Mutations in a minibinder against a VapC family toxin

The target is a VapC family toxin from a Streptomyces type II toxin-antitoxin system.

Target sequence: MIVPDTSALVGFLVGGDIAAERIRGLFTREIPAVVRGIELDCASVLSVLTHRHDLPPSSADRALTLLSRLNLRYYDPAPLLPRVRELDPHLAPADACHIALAETLRVPLLTMDRRLVGIPGARCPTRIIRR

Starting binder sequence: MEVYYFDITKGKRDYALTIDYDPENPDEDPNLTLNNGNVPKDKNAKLVEKKHVEDDEEDIEDLIDEAVKKVRKIEKQ

Computed backbone of the complex, before any changes:
């Protein structure tokens, strides 16, 4: 298993570059485990991309349909909240929650977000995809 | 595929950066894994460097960028 954050999951859904192909390759070999609620975070990112004209609205619609049909293993955030509180207070709670899930499952966090690299006190490996 | 690793101490924090380089795809970004603390033992991994920086020096992201450049130089001869 591997835990993608929002950046990696959006990259899987709509990316057209080598970085996105590498994420797709990982998902063929690893079951993605996710924090429940990531769907809304992905939808928010896709909405921003369409408003900025960086993504066609039809591609965002297709991405959300694909997301709804993926075989994702969902985990509720509530049991993770004590660990979220212990992690770096500068992290957004959703980002800390992805880290907490990866720690709990003893699997890597997969991210394209440079701000999630090297987080103090994090106990999971971080698999980093760069553009 | 060649596996390199870097032992990085930044302030009081230890990181192990593993770089899996594919010589057949030299223009692609390598596989990057960062661990907090000790590196898992991989007898095929090549230690490139033990680097020590202070907390107010280079960011971990910059250290990763530098490490990738060093691996690419090693692979070019």
């Amino acid at each position: 298993m591997i835990v993608p954050d929002t950046s990696a999951l959006v990259g899987f859904l709509v990316g057209g570059d080598i970085a996105a192909e590498r994420i797709r390759g990982l998902f063929t070999r690893e079951i993605p485990a996710v924090v429940r609620g990531i769907e809304l975070d992905c939808a928010s990112v896709l909405s921003v991309l369409t408003h900025r004209h960086d993504l066609p609205p039809s591609s965002a619609d297709r991405a959300l349909t694909l997301l709804s049909r993926l075989n994702l293993r969902y985990y509720d955030p509530a049991p993770l909240l004590p660990r979220v509180r212990e992690l770096d207070p500068h992290l957004a709670p959703a980002d800390a929650c992805h880290i907490a899930l990866a720690e709990t499952l003893r699997v890597p966090l997969l991210t394209m977000d440079r701000r999630l690299v090297g987080i103090p006190g994090a106990r999971c490996p971080t698999r980093i995809i760069r553009r | 595929m060649e596996v390199y690793y870097f032992d990085i101490t930044k302030g009081k924090r230890d990181y192990a950066l593993t770089i899996d380089y594919d010589p057949e795809n030299p223009d692609e970004d390598p596989n990057l894994t960062l661990n907090n603390g000790n590196v898992p033992k991989d007898k095929n991994a090549k230690l490139v460097e033990k680097k020590h920086v202070e907390d107010d020096e280079e960011d971990i992201e910059d250290l990763i960028d530098e490490a990738v450049k060093k691996v690419r130089k090693i692979e070019k001869q």

All structures and binding effects here are computed rather than measured, and may be mistaken.

1. The first round makes Y15->T/I64->M/D65->K in the binder. Strand residue Y15 hydrogen-bonds to the backbone of target G118; on the helix, I64 grazes target V117, I128 and R130, and D65 forms salt bridges with target R114 and R130. The mutations are predicted to destabilize the complex greatly, leaving no reliable binding mode. Threonine probably cannot reach G118, and lysine may repel both arginines.

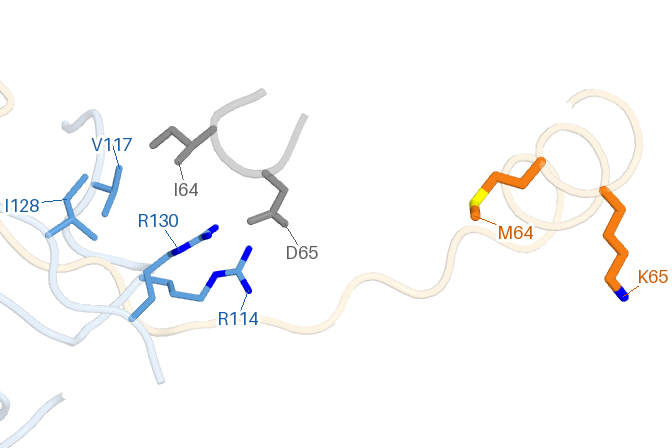
I64->M/D65->K overlaid on the parent pose near target R114, V117, I128 and R130, with old side chains gray, new ones orange and target residues blue. Here and below, any dashes link polar atoms that lie close in one sampled model; the text counts only contacts that most of the models share.

2. In D29->E/I60->V, the binder's loop aspartate pairs with target R130 and hydrogen-bonds through its backbone to target R22, while helical I60 rests against target V117. Predicted affinity is higher, and this becomes the parent sequence. E29 keeps the salt bridge and lies against R22, whereas V60 only brushes V117. Glutamate's longer reach may help, though neither mutation is tested alone.

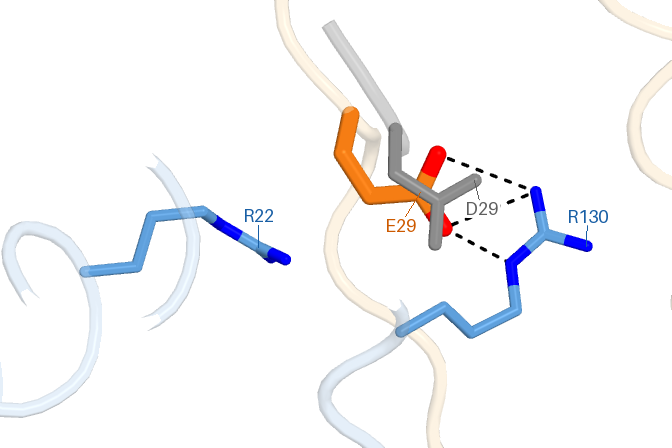
D29->E with target R22 and R130.

3. E29->S/L32->Y/V68->W alters that glutamate, the helical V68 that grazes target R130, and L32, which lies against R130 and pairs its strand backbone with target I128. The variant is predicted to bind far more weakly, and its placement is uncertain. Serine gives up the charge, and two large rings may crowd R130.

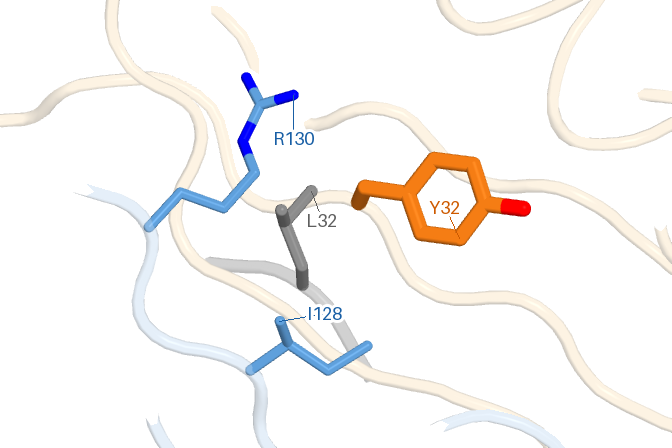
L32->Y overlaid on the parent pose beside target I128 and R130.

4. L32->Q/T33->R/N35->V changes the binder strand where it meets target I128 and R130, R127, and P125, respectively. The modelled interaction gets much weaker, with no dependable pose. An arginine beside R127 could be repelled, and glutamine makes position 32 more polar.

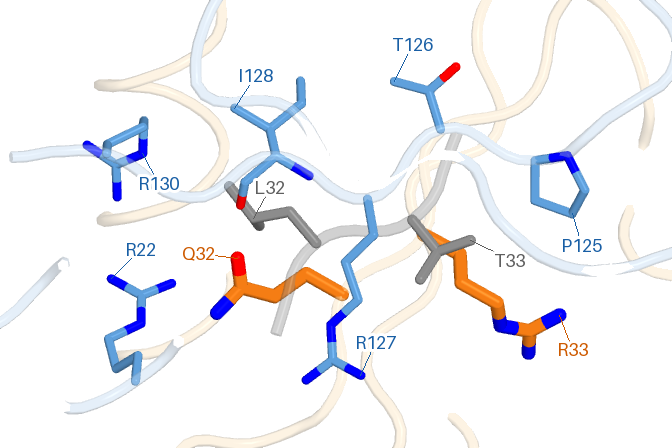
L32->Q/T33->R with target R22, P125 to I128, and R130.

5. Next comes N31->S/L34->Y/V68->N. Binder N31 hydrogen-bonds to target R22 and R127, L34 touches target V117 and pairs with the T126 backbone, and V68 skims target R130. The set is predicted to be very harmful, and no clear docking emerges. Serine may be too short for the arginines, or tyrosine too bulky beside V117.

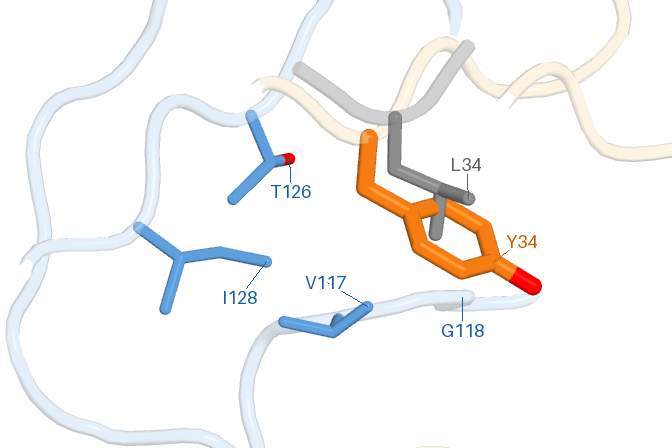
L34->Y among target V117, G118, T126 and I128.

6. N36->A/V68->I replaces a binder asparagine that hydrogen-bonds to the backbone of target I119 and A122, along with the valine near R130. Predicted affinity is much lower, and the binder has no settled position. Alanine may lose those bonds without offering another contact in return.

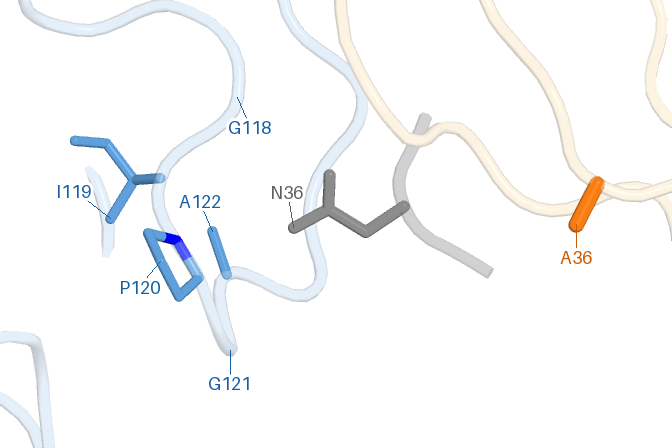
N36->A overlaid on the parent pose next to target G118 to A122.

7. In P30->L/L32->R/I64->F, the binder's loop proline makes a backbone hydrogen bond to target R22, L32 adjoins target I128 and R130, and I64 lightly contacts target V117 and I128. These mutations are predicted to destabilize the complex severely, leaving its geometry unresolved. Repulsion from R130, a looser loop or crowding by phenylalanine could each contribute.

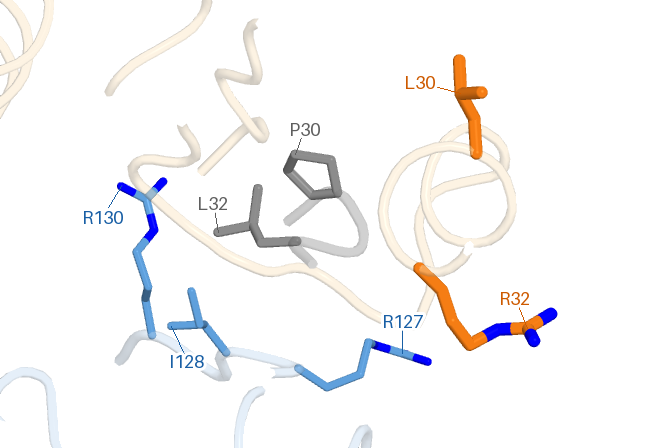
P30->L/L32->R overlaid on the parent pose near target R127, I128 and R130.

8. Y15->P/L32->R changes the binder's contacts with target G118 and with I128 and R130. Again the modelled interaction gets far weaker, without a trustworthy pose. Proline tends to disrupt strands, and arginine would bring positive charge close to R130.

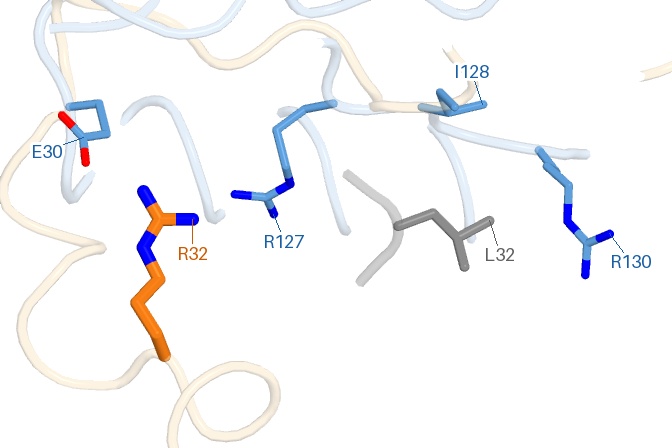
L32->R overlaid on the parent pose with target E30, R127, I128 and R130.

9. T9->I/D20->E/N31->E combines two binder strand positions lacking persistent target contacts with the asparagine bonded to target R22 and R127. The variant is predicted to bind much more weakly and cannot be placed with confidence. The contacts offer little explanation, since glutamate should complement arginine.

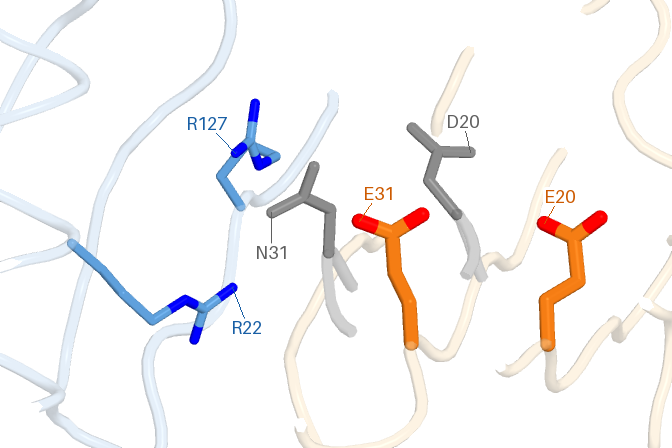
D20->E/N31->E overlaid on the parent pose near target R22 and R127.

10. T33->Q/L34->H affects the binder strand where T33 leans on target R127 and L34 meets target V117 and T126. The pair is predicted to be strongly harmful, yielding no convincing arrangement. A polar ring may fit poorly against hydrophobic V117.

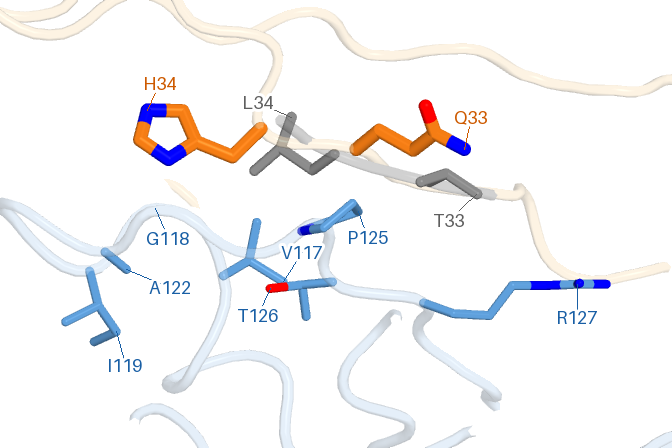
T33->Q/L34->H with target V117 to I119, A122, and P125 to R127.

11. T33->L/D65->Y replaces the binder threonine beside target R127 and the aspartate that, in this parent, pairs with target R130. Predicted affinity is far lower. L33 touches both P125 and R127, but Y65 only grazes R130. The lost salt bridge probably outweighs any gain from the added contact.

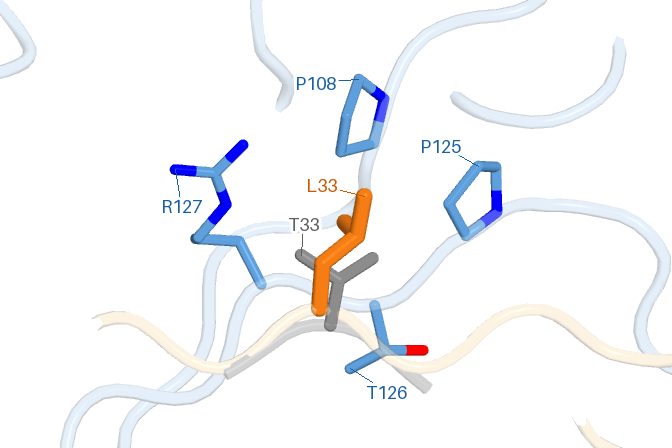
L33 from T33->L, with target P108 and P125 to R127.

12. Y15->L/D65->I alters the binder's hydrogen bond to target G118 and its salt bridge to target R130. The modelled interaction gets much weaker. L15 makes no lasting contact and I65 scarcely reaches R130. Binder R13 now bonds to the G118 backbone, apparently without making up for these losses.

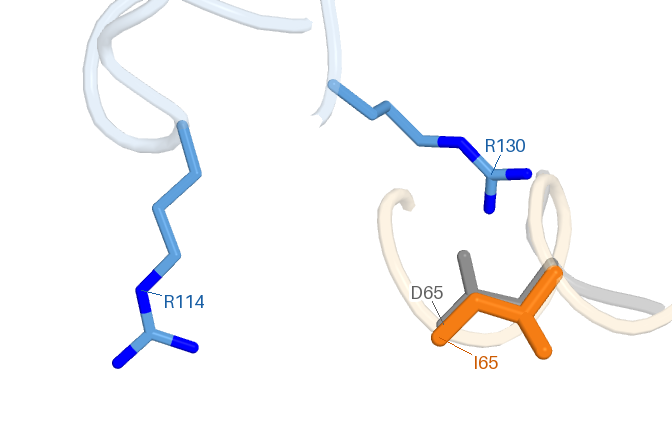
D65->I beside target R114 and R130.

13. T9->I/L32->I/V68->I puts isoleucine at one noncontacting binder position and two that adjoin target R130. The variant is predicted to bind more weakly. I32 retains the backbone pairing and touches target I128 and R130, the contacts at 9 and 68 are unchanged, and binder E61 gains a salt bridge to R130. These contacts do not account for the decline.

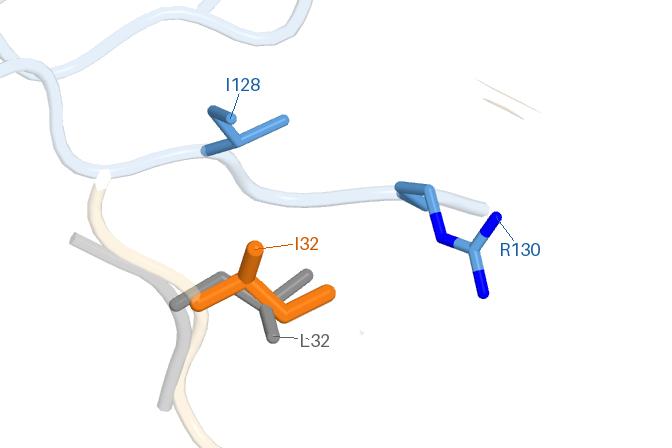
L32->I with target I128 and R130.

14. In N31->E/N36->P/E61->M, the binder asparagines hydrogen-bond to target R22 and R127 and to I119 and A122, respectively, while helical E61 lies against target R114. The combination is predicted to stabilize the complex and becomes the parent sequence. E31 forms a salt bridge with R127, P36 sits against target R123 and C124, and M61 spans R114, V117, I128 and R130. Binder V60 and V68 settle against G118 and R130, although N35 leaves target P125 and binder R72 nears the like-charged R130. Broader nonpolar contact may compensate for the lost hydrogen bonds. No mutation can be credited alone, and N31->E also featured in the much weaker prediction of round 9.

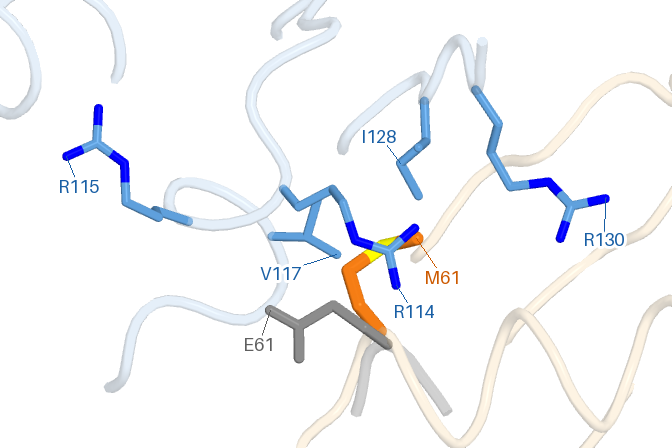
E61->M among target R114, R115, V117, I128 and R130.

15. Y15->M/L32->F revisits the binder residues at target G118 and at I128 and R130. Predicted affinity is much lower. F32 preserves the strand pairing and touches both neighbors, but M15 loses steady contact. Binder R13 bonds to G118 and binder D59 pairs with target R114, while the E29 packing with R130, the V60 contact with G118 and the D65 bridge to R114 disappear. Losing tyrosine or adding bulk may shift the interface.

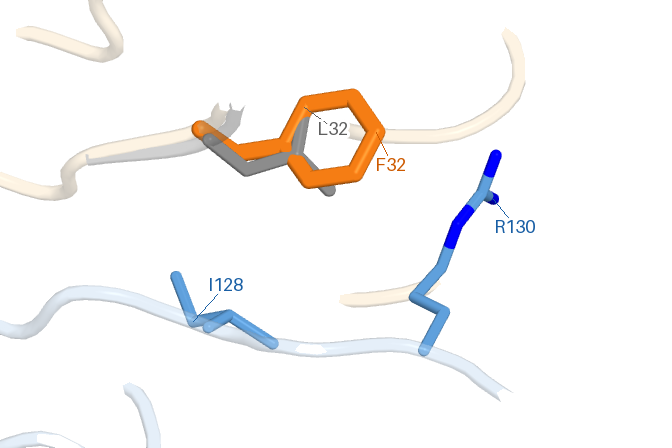
L32->F beside target I128 and R130.

16. P30->L/L32->M/L34->F changes binder residues whose backbones bond to target R22, I128 and T126, respectively. The set is predicted to be very harmful, with no well-defined pose. Although all three side chains stay nonpolar, their new shapes may disturb the strand pairing.

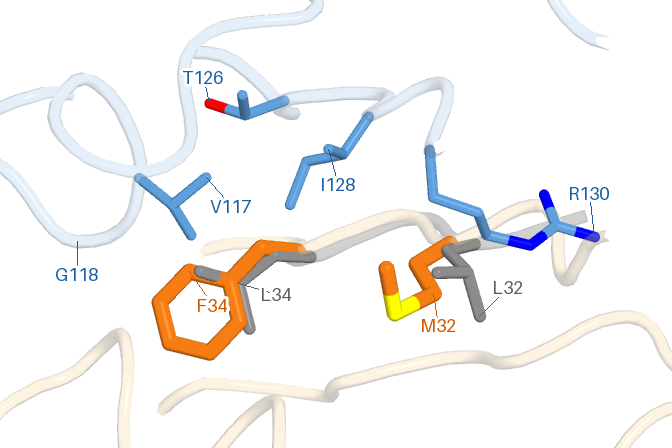
L32->M/L34->F with target V117, G118, T126, I128 and R130.

17. T33->V/E49->G/K76->A alters the binder threonine against target R127, plus a loop and a helix position with no sustained target contact. The variant is predicted to bind more tightly and is retained. V33 still touches R127, while G49 and A76 stay clear. Valine keeps threonine's compact, strand-favoring shape and may suit the nonpolar stem of arginine, but the other mutations could contribute.

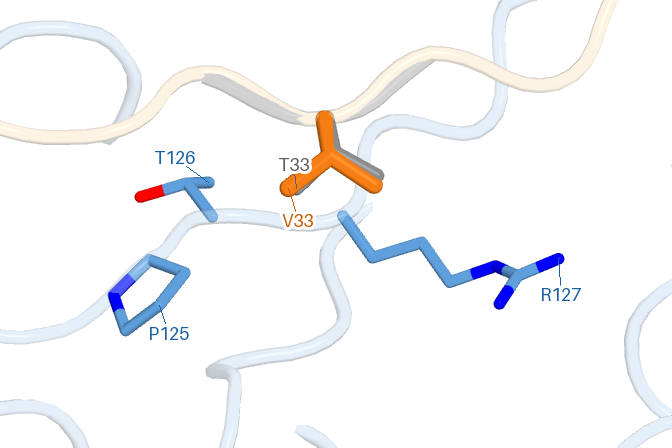
T33->V with target P125, T126 and R127.

The best design comes from round 17 and carries the mutations of rounds 2, 14 and 17. Its predicted affinity is far higher than that of the starting binder, and its interface is modelled with confidence.

Final binder sequence: MEVYYFDITKGKRDYALTIDYDPENPDEEPELVLNPGNVPKDKNAKLVGKKHVEDDEEDVMDLIDEAVKKVRKIEAQ

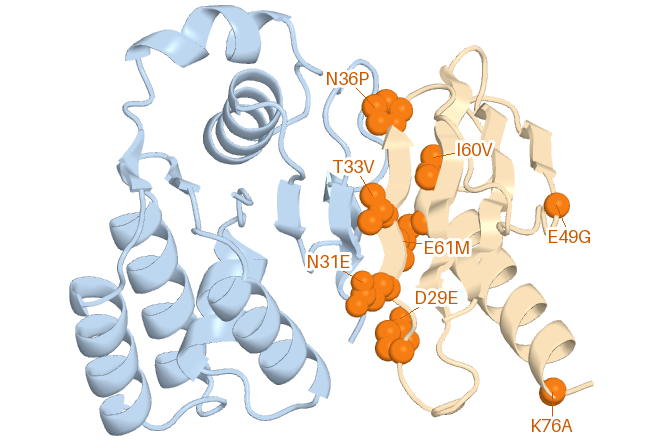
The final complex, with the target pale blue, the binder pale orange and side chains that differ from the start as orange spheres.

The predictions favor a binder strand that pairs with target T126 and I128 through leucines at 34 and 32, with a compact valine between them facing R127. Binder Y15 bonds to target G118, R13 lies against P120, and the P30 backbone bonds to R22. Nonpolar side chains complete the fit: M61 across target R114, V117, I128 and R130, P36 against R123 and C124, V60 at G118 and V68 at R130. The target's arginines are best met by acids, with binder E29 at R130, E31 at R127, D62 at R114 and D65 at both R114 and R130.

The predictions argue against new positive charges near those arginines, aromatic or polar replacements for the strand leucines, and the loss of binder Y15 or D65. Because every round combines mutations, these preferences are inferred from patterns rather than established residue by residue.